Target, a peptidase inhibitor I78 family protein from Sphingomonadaceae: MRYVATFTLLMLSSCATAQAGDPSNASNEGACRSEQLNQFVGQKADASVGAKMLEVSGARVLRWVAPGMAVTMDFRADRLTVTYDAAYMITQVSCG

Starting nanobody, numbered sequentially along the chain: QVQLVESGGGSVQAGGSLRLSCAASGNIGIIFAMGWFRQGPGKEREGVASIRSYDGRTYYTDSVKGRFTISQDNAKNTIYLQMNSLKPEDTAMYFCAGSSTYATRYDDPSDYDYWGRGTQVTVSS

All structures and outcomes below were computed, and none was tested experimentally.

## Variant 1

Owing to F32->R + Y54->E + Y102->D, the predicted complex weakened sharply. Binder F32 in CDR1 had rested against target A47, G50, L62 and W64, Y54 in CDR2 against target S48 and A51, and Y102 in CDR3 against target L54. With all three rings replaced, no reliable pose emerged. Charges probably suited this largely nonpolar surface poorly.

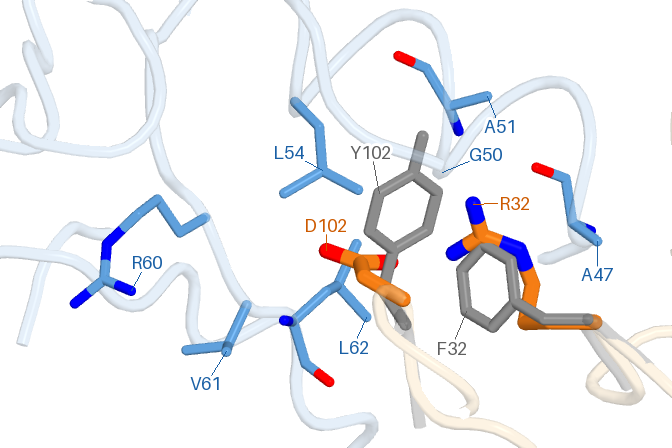
F32->R + Y102->D overlaid on the earlier pose near target A47, L54 and L62, with old side chains gray, new ones orange and target residues blue. Only one of the repeated predictions is pictured each time, with dashes for its possible hydrogen bonds; the text follows the consensus of the predictions, so the two can differ.

## Variant 2

Variant R57->K + T104->A lost predicted affinity relative to the starting design. Neither binder position, in CDR2 and CDR3 respectively, touched the target consistently before or after, so the contacts offered no explanation.

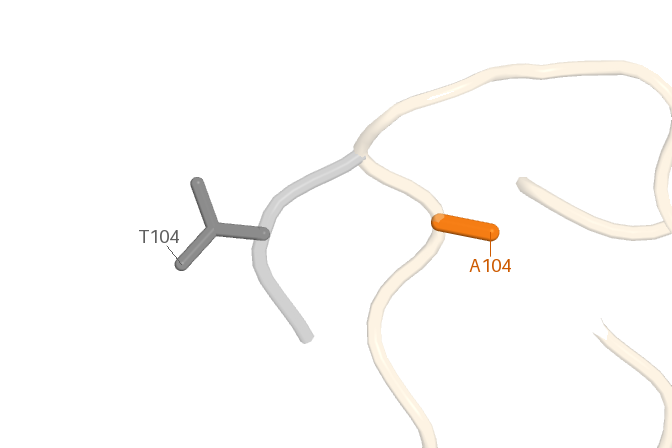
T104->A, with the old binder overlaid on the new pose and no target residue nearby.

## Variant 3

Here F32->H + R52->M + Y54->E greatly lowered predicted binding, and the nanobody could not be placed confidently. Binder R52 in CDR2 had made no stable contact, so the more polar replacements for F32 and Y54 were the likelier causes.

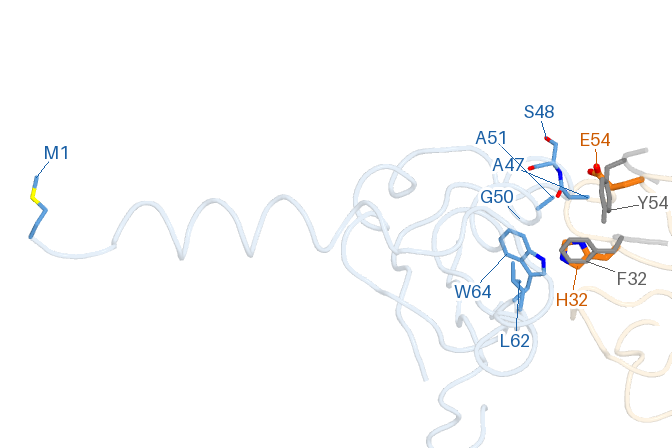
F32->H + Y54->E near target A47, A51, L62 and W64.

## Variant 4

With D55->L + Y102->D, the modelled complex became much weaker and its pose uncertain. Binder D55 in CDR2 had no regular partner, whereas Y102 had lain against target L54. A short, charged aspartate may have been a poor neighbour for that leucine.

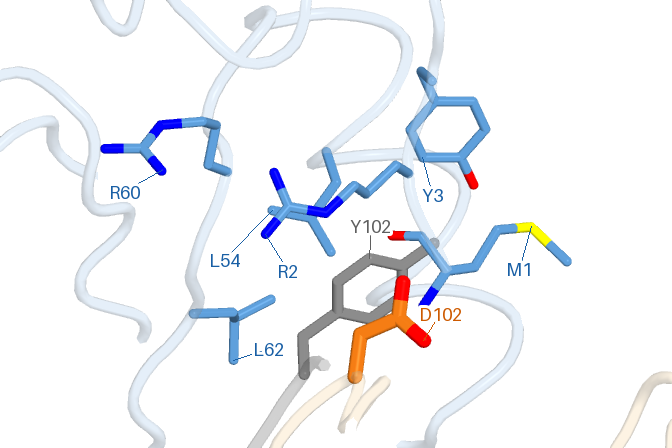
Y102->D overlaid on the earlier pose near target L54, R60 and L62.

## Variant 5

Variant S100->G + Y102->F showed a loss in computed affinity. The pose shifted, and in CDR3, G100 formed a backbone hydrogen bond to target W64, which serine had only grazed. Binder F102 still met target L54 and added both packing and a main-chain hydrogen bond with L62. These extra contacts did not explain the loss.

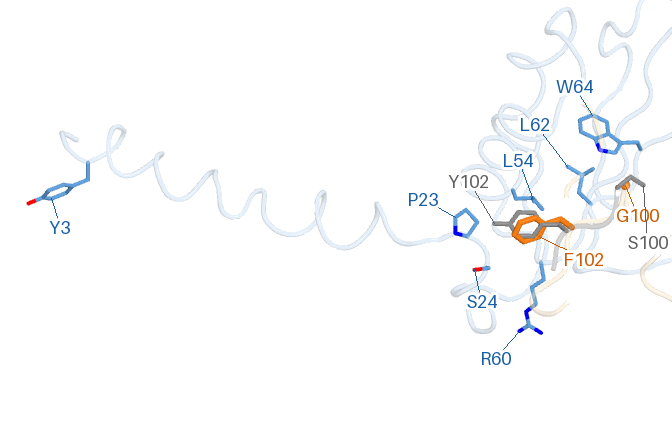
S100->G + Y102->F near target L54, L62 and W64.

## Variant 6

Here R52->Y + Y54->H cut predicted binding steeply, leaving no dependable pose. The smaller, more polar histidine may have covered target S48 and A51 less well than tyrosine, though its effect could not be separated from that of R52->Y.

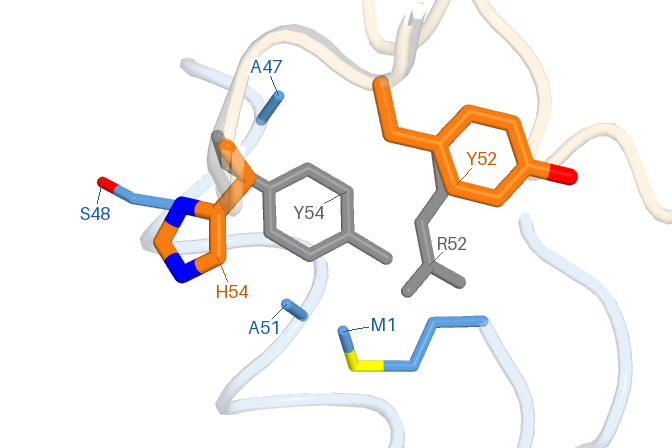
R52->Y + Y54->H overlaid on the earlier pose near target A47, S48 and A51.

## Variant 7

Owing to Y54->F + Y102->F + T104->A, the complex was predicted to weaken greatly. The binder rings that had met target S48, A51 and L54 lost only their hydroxyls, yet the nanobody no longer settled into a clear position. The earlier contacts did not account for so large a drop.

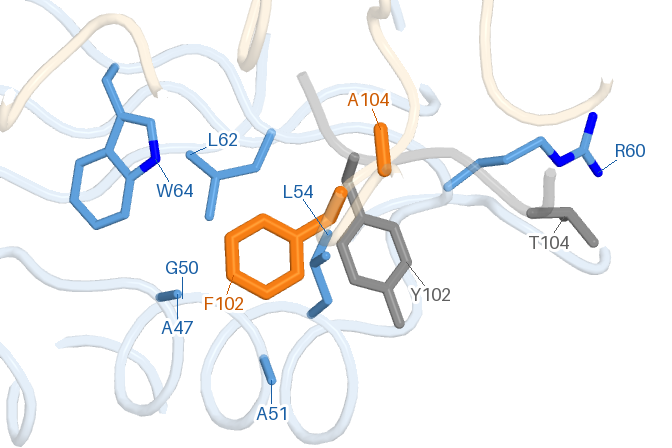
Y102->F + T104->A with target L54, R60 and L62.

## Variant 8

Variant T104->A gave a loss in predicted affinity. Neither threonine nor alanine held a lasting target contact, so the reason was unclear. Because this mutation was costly alone, it probably contributed to the losses in variants 2 and 7.

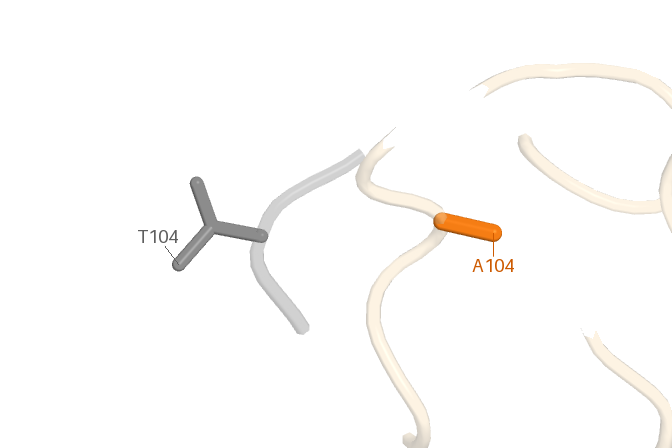
T104->A, with the old binder superimposed on the new pose and no target residue in range.

## Variant 9

Here R52->F + T101->A lowered modelled binding. Binder position 52 still lacked a stable contact, and position 101 in CDR3 still only brushed target L62. Elsewhere, binder Y102 gained packing against target R60 and L62, while N27 in CDR1 lost its hydrogen bond to target Y84. These mixed changes pointed to no clear cause.

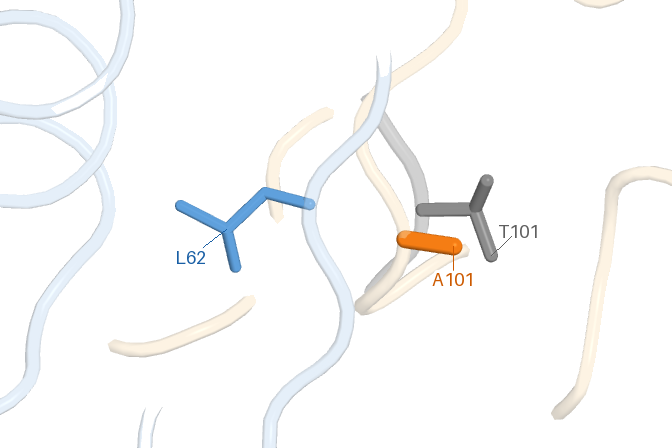
T101->A beside target L62.

## Variant 10

With S53->D + Y54->W, the predicted complex weakened. In CDR2, D53 skimmed target A47 as serine had, and W54 kept target A51 but lost S48. The bulkier ring or the new charge may have fitted poorly against this helix.

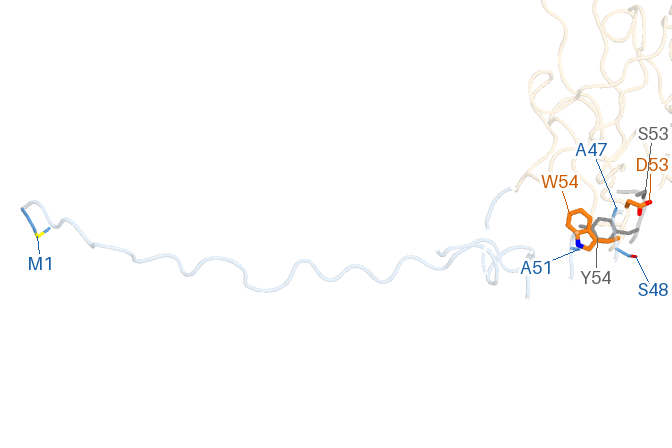
S53->D + Y54->W near target A47, S48 and A51.

## Variant 11

Variant Y54->R showed a large loss in expected affinity and had no trustworthy pose. This single mutation suggested that the helix face at target S48 and A51 preferred a neutral ring to a long, charged chain. The starting nanobody remained the best design so far.

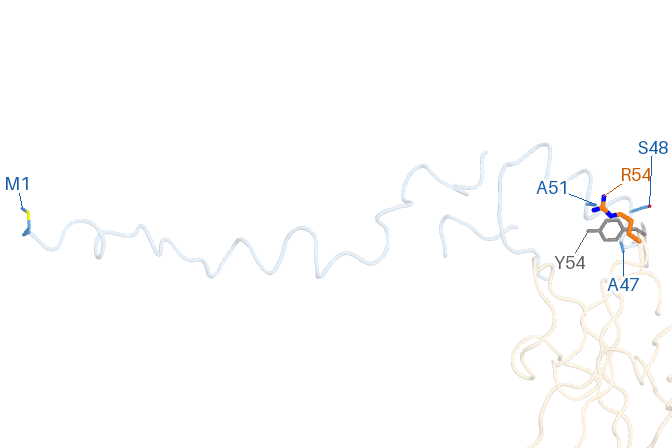
Y54->R near target A47, S48 and A51.

## Variant 12

Here I30->L + Y54->F + S99->K raised predicted binding, giving a new best design so far. In CDR1, L30 retained isoleucine's packing with target A45 and W64 and its backbone hydrogen bond to W64, and also reached target Y84 and Y88. Binder F54 traded target S48 for A47 while keeping A51, and position 99 in CDR3 still made no consistent contact.

Binder N27 moved its hydrogen bond from target Y84 to Y88, and binder Y102 picked up target R60 and L62. Leucine branches farther from the backbone than isoleucine and may have filled the aromatic patch better, but none of the three mutations was tested alone.

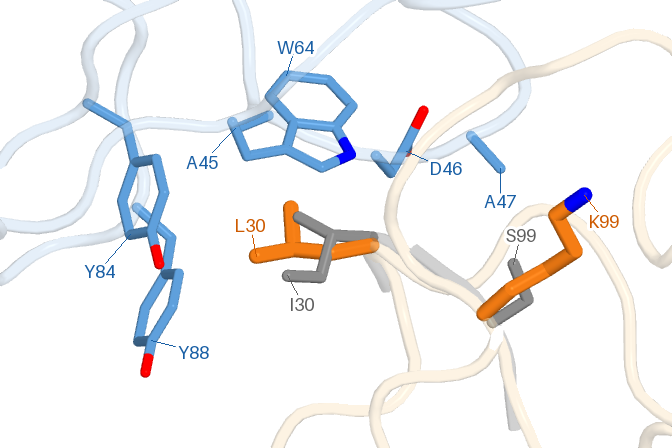
I30->L + S99->K with target A45, W64, Y84 and Y88.

## Variant 13

Owing to L30->F + T101->I, the modelled complex became far weaker than that of variant 12. Binder F30 touched the same residues as leucine but lost the backbone hydrogen bond to target W64, perhaps because the ring displaced the loop. Binder I101, like threonine, hardly reached target V61 and L62.

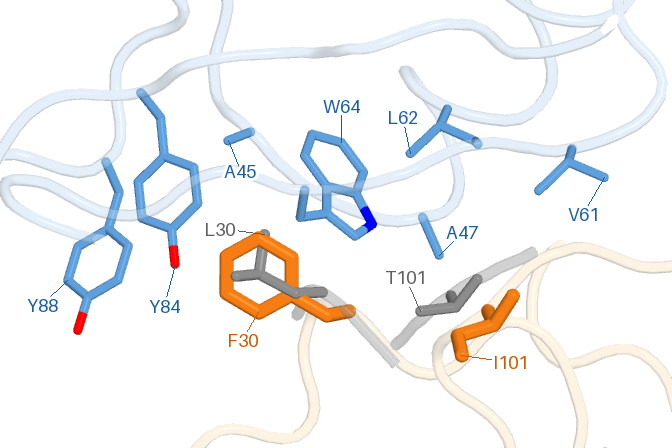
L30->F + T101->I near target V61, L62, W64, Y84 and Y88.

## Variant 14

Variant G29->S + T101->F gained predicted affinity over variant 12, and both mutations were kept. In CDR1, S29 preserved the main-chain hydrogen bond with target A47 and added contact with target D46. Binder F101 lay along target V61, L62 and R63, a strand that threonine had scarcely touched. The ring's greater reach and the small addition at position 29 could each have helped.

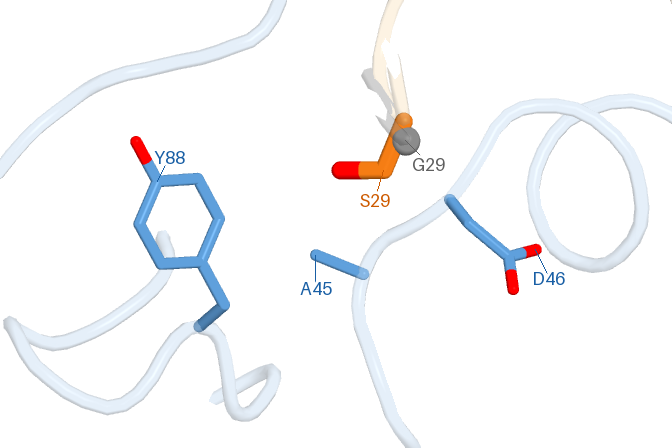
G29->S near target A45, D46 and Y88.

## Variant 15

Here T104->N raised computed binding over variant 14 and was carried forward. Threonine had by then made glancing contact with target R60, whereas asparagine sat against D22 in a target loop. Binder F54 also gained target P23, while binder Y102 lost target R60. A polar amide plausibly suited the aspartate's surroundings.

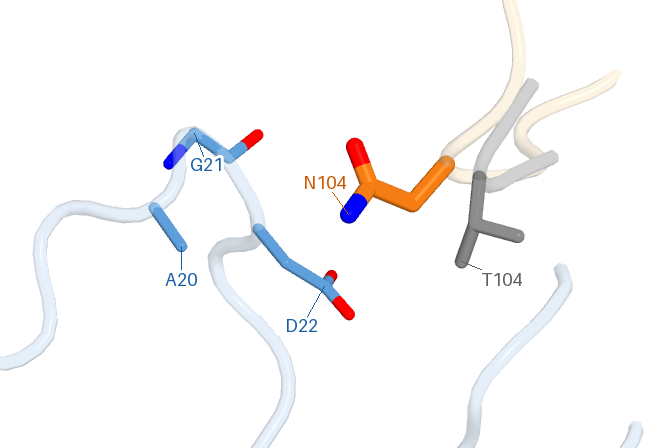
T104->N near target A20, G21 and D22, with the old binder overlaid on the new pose.

## Variant 16

With F54->N + S100->W, the predicted complex weakened severely against variant 15, and no reliable pose remained. Binder F54 had covered target P23, A47 and A51, and binder S100 had made a backbone hydrogen bond to target W64. Asparagine probably gave up nonpolar packing, and tryptophan may have crowded the strand.

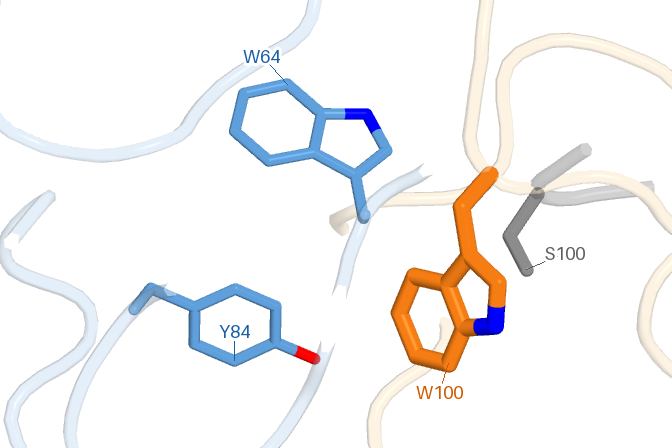
S100->W near target W64 and Y84.

## What the predictions favored

Variant 15 was the best design overall, with far stronger predicted binding than the start. It carried G29->S + I30->L + Y54->F + S99->K + T101->F + T104->N.

Final sequence: QVQLVESGGGSVQAGGSLRLSCAASGNISLIFAMGWFRQGPGKEREGVASIRSFDGRTYYTDSVKGRFTISQDNAKNTIYLQMNSLKPEDTAMYFCAGKSFYANRYDDPSDYDYWGRGTQVTVSS

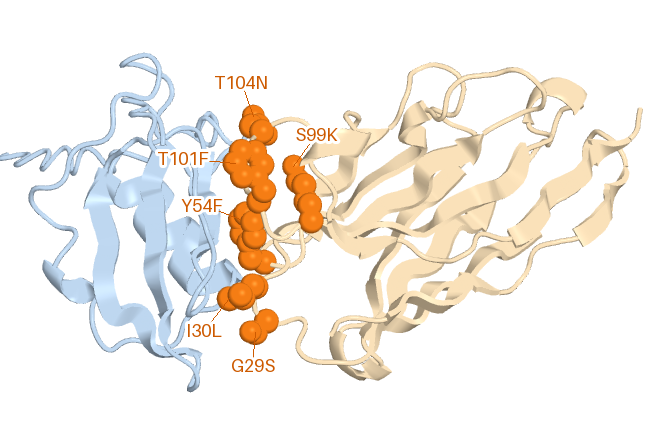
The final complex, with the target pale blue, the binder pale orange and the mutated side chains as orange spheres.

The predictions favored nonpolar and aromatic binder side chains of the right size: leucine at 30 against target A45, W64, Y84 and Y88, phenylalanine at 32 against target A47, G50, L62 and W64, and phenylalanine at 54 against target P23, A47 and A51. In CDR3, F101 covered the target strand from V61 to R63, and Y102 lay against target L54 and L62.

Backbone hydrogen bonds accompanied this packing, linking binder S29 to target A47, binder L30 and S100 to target W64, and binder Y102 to target L62. Polar groups met the target loop, with binder N104 against D22, binder Y102 hydrogen-bonded to D22, and binder R52 bonded to the G21 backbone.

The clearest things to avoid were arginine at binder position 54 and alanine at 104, each unfavorable alone. On the less direct evidence of combined mutations, the predictions also disfavored charged or smaller polar residues in place of the rings at 32, 54 and 102, removal of the Y102 hydroxyl, and bulky rings at 30 or 100.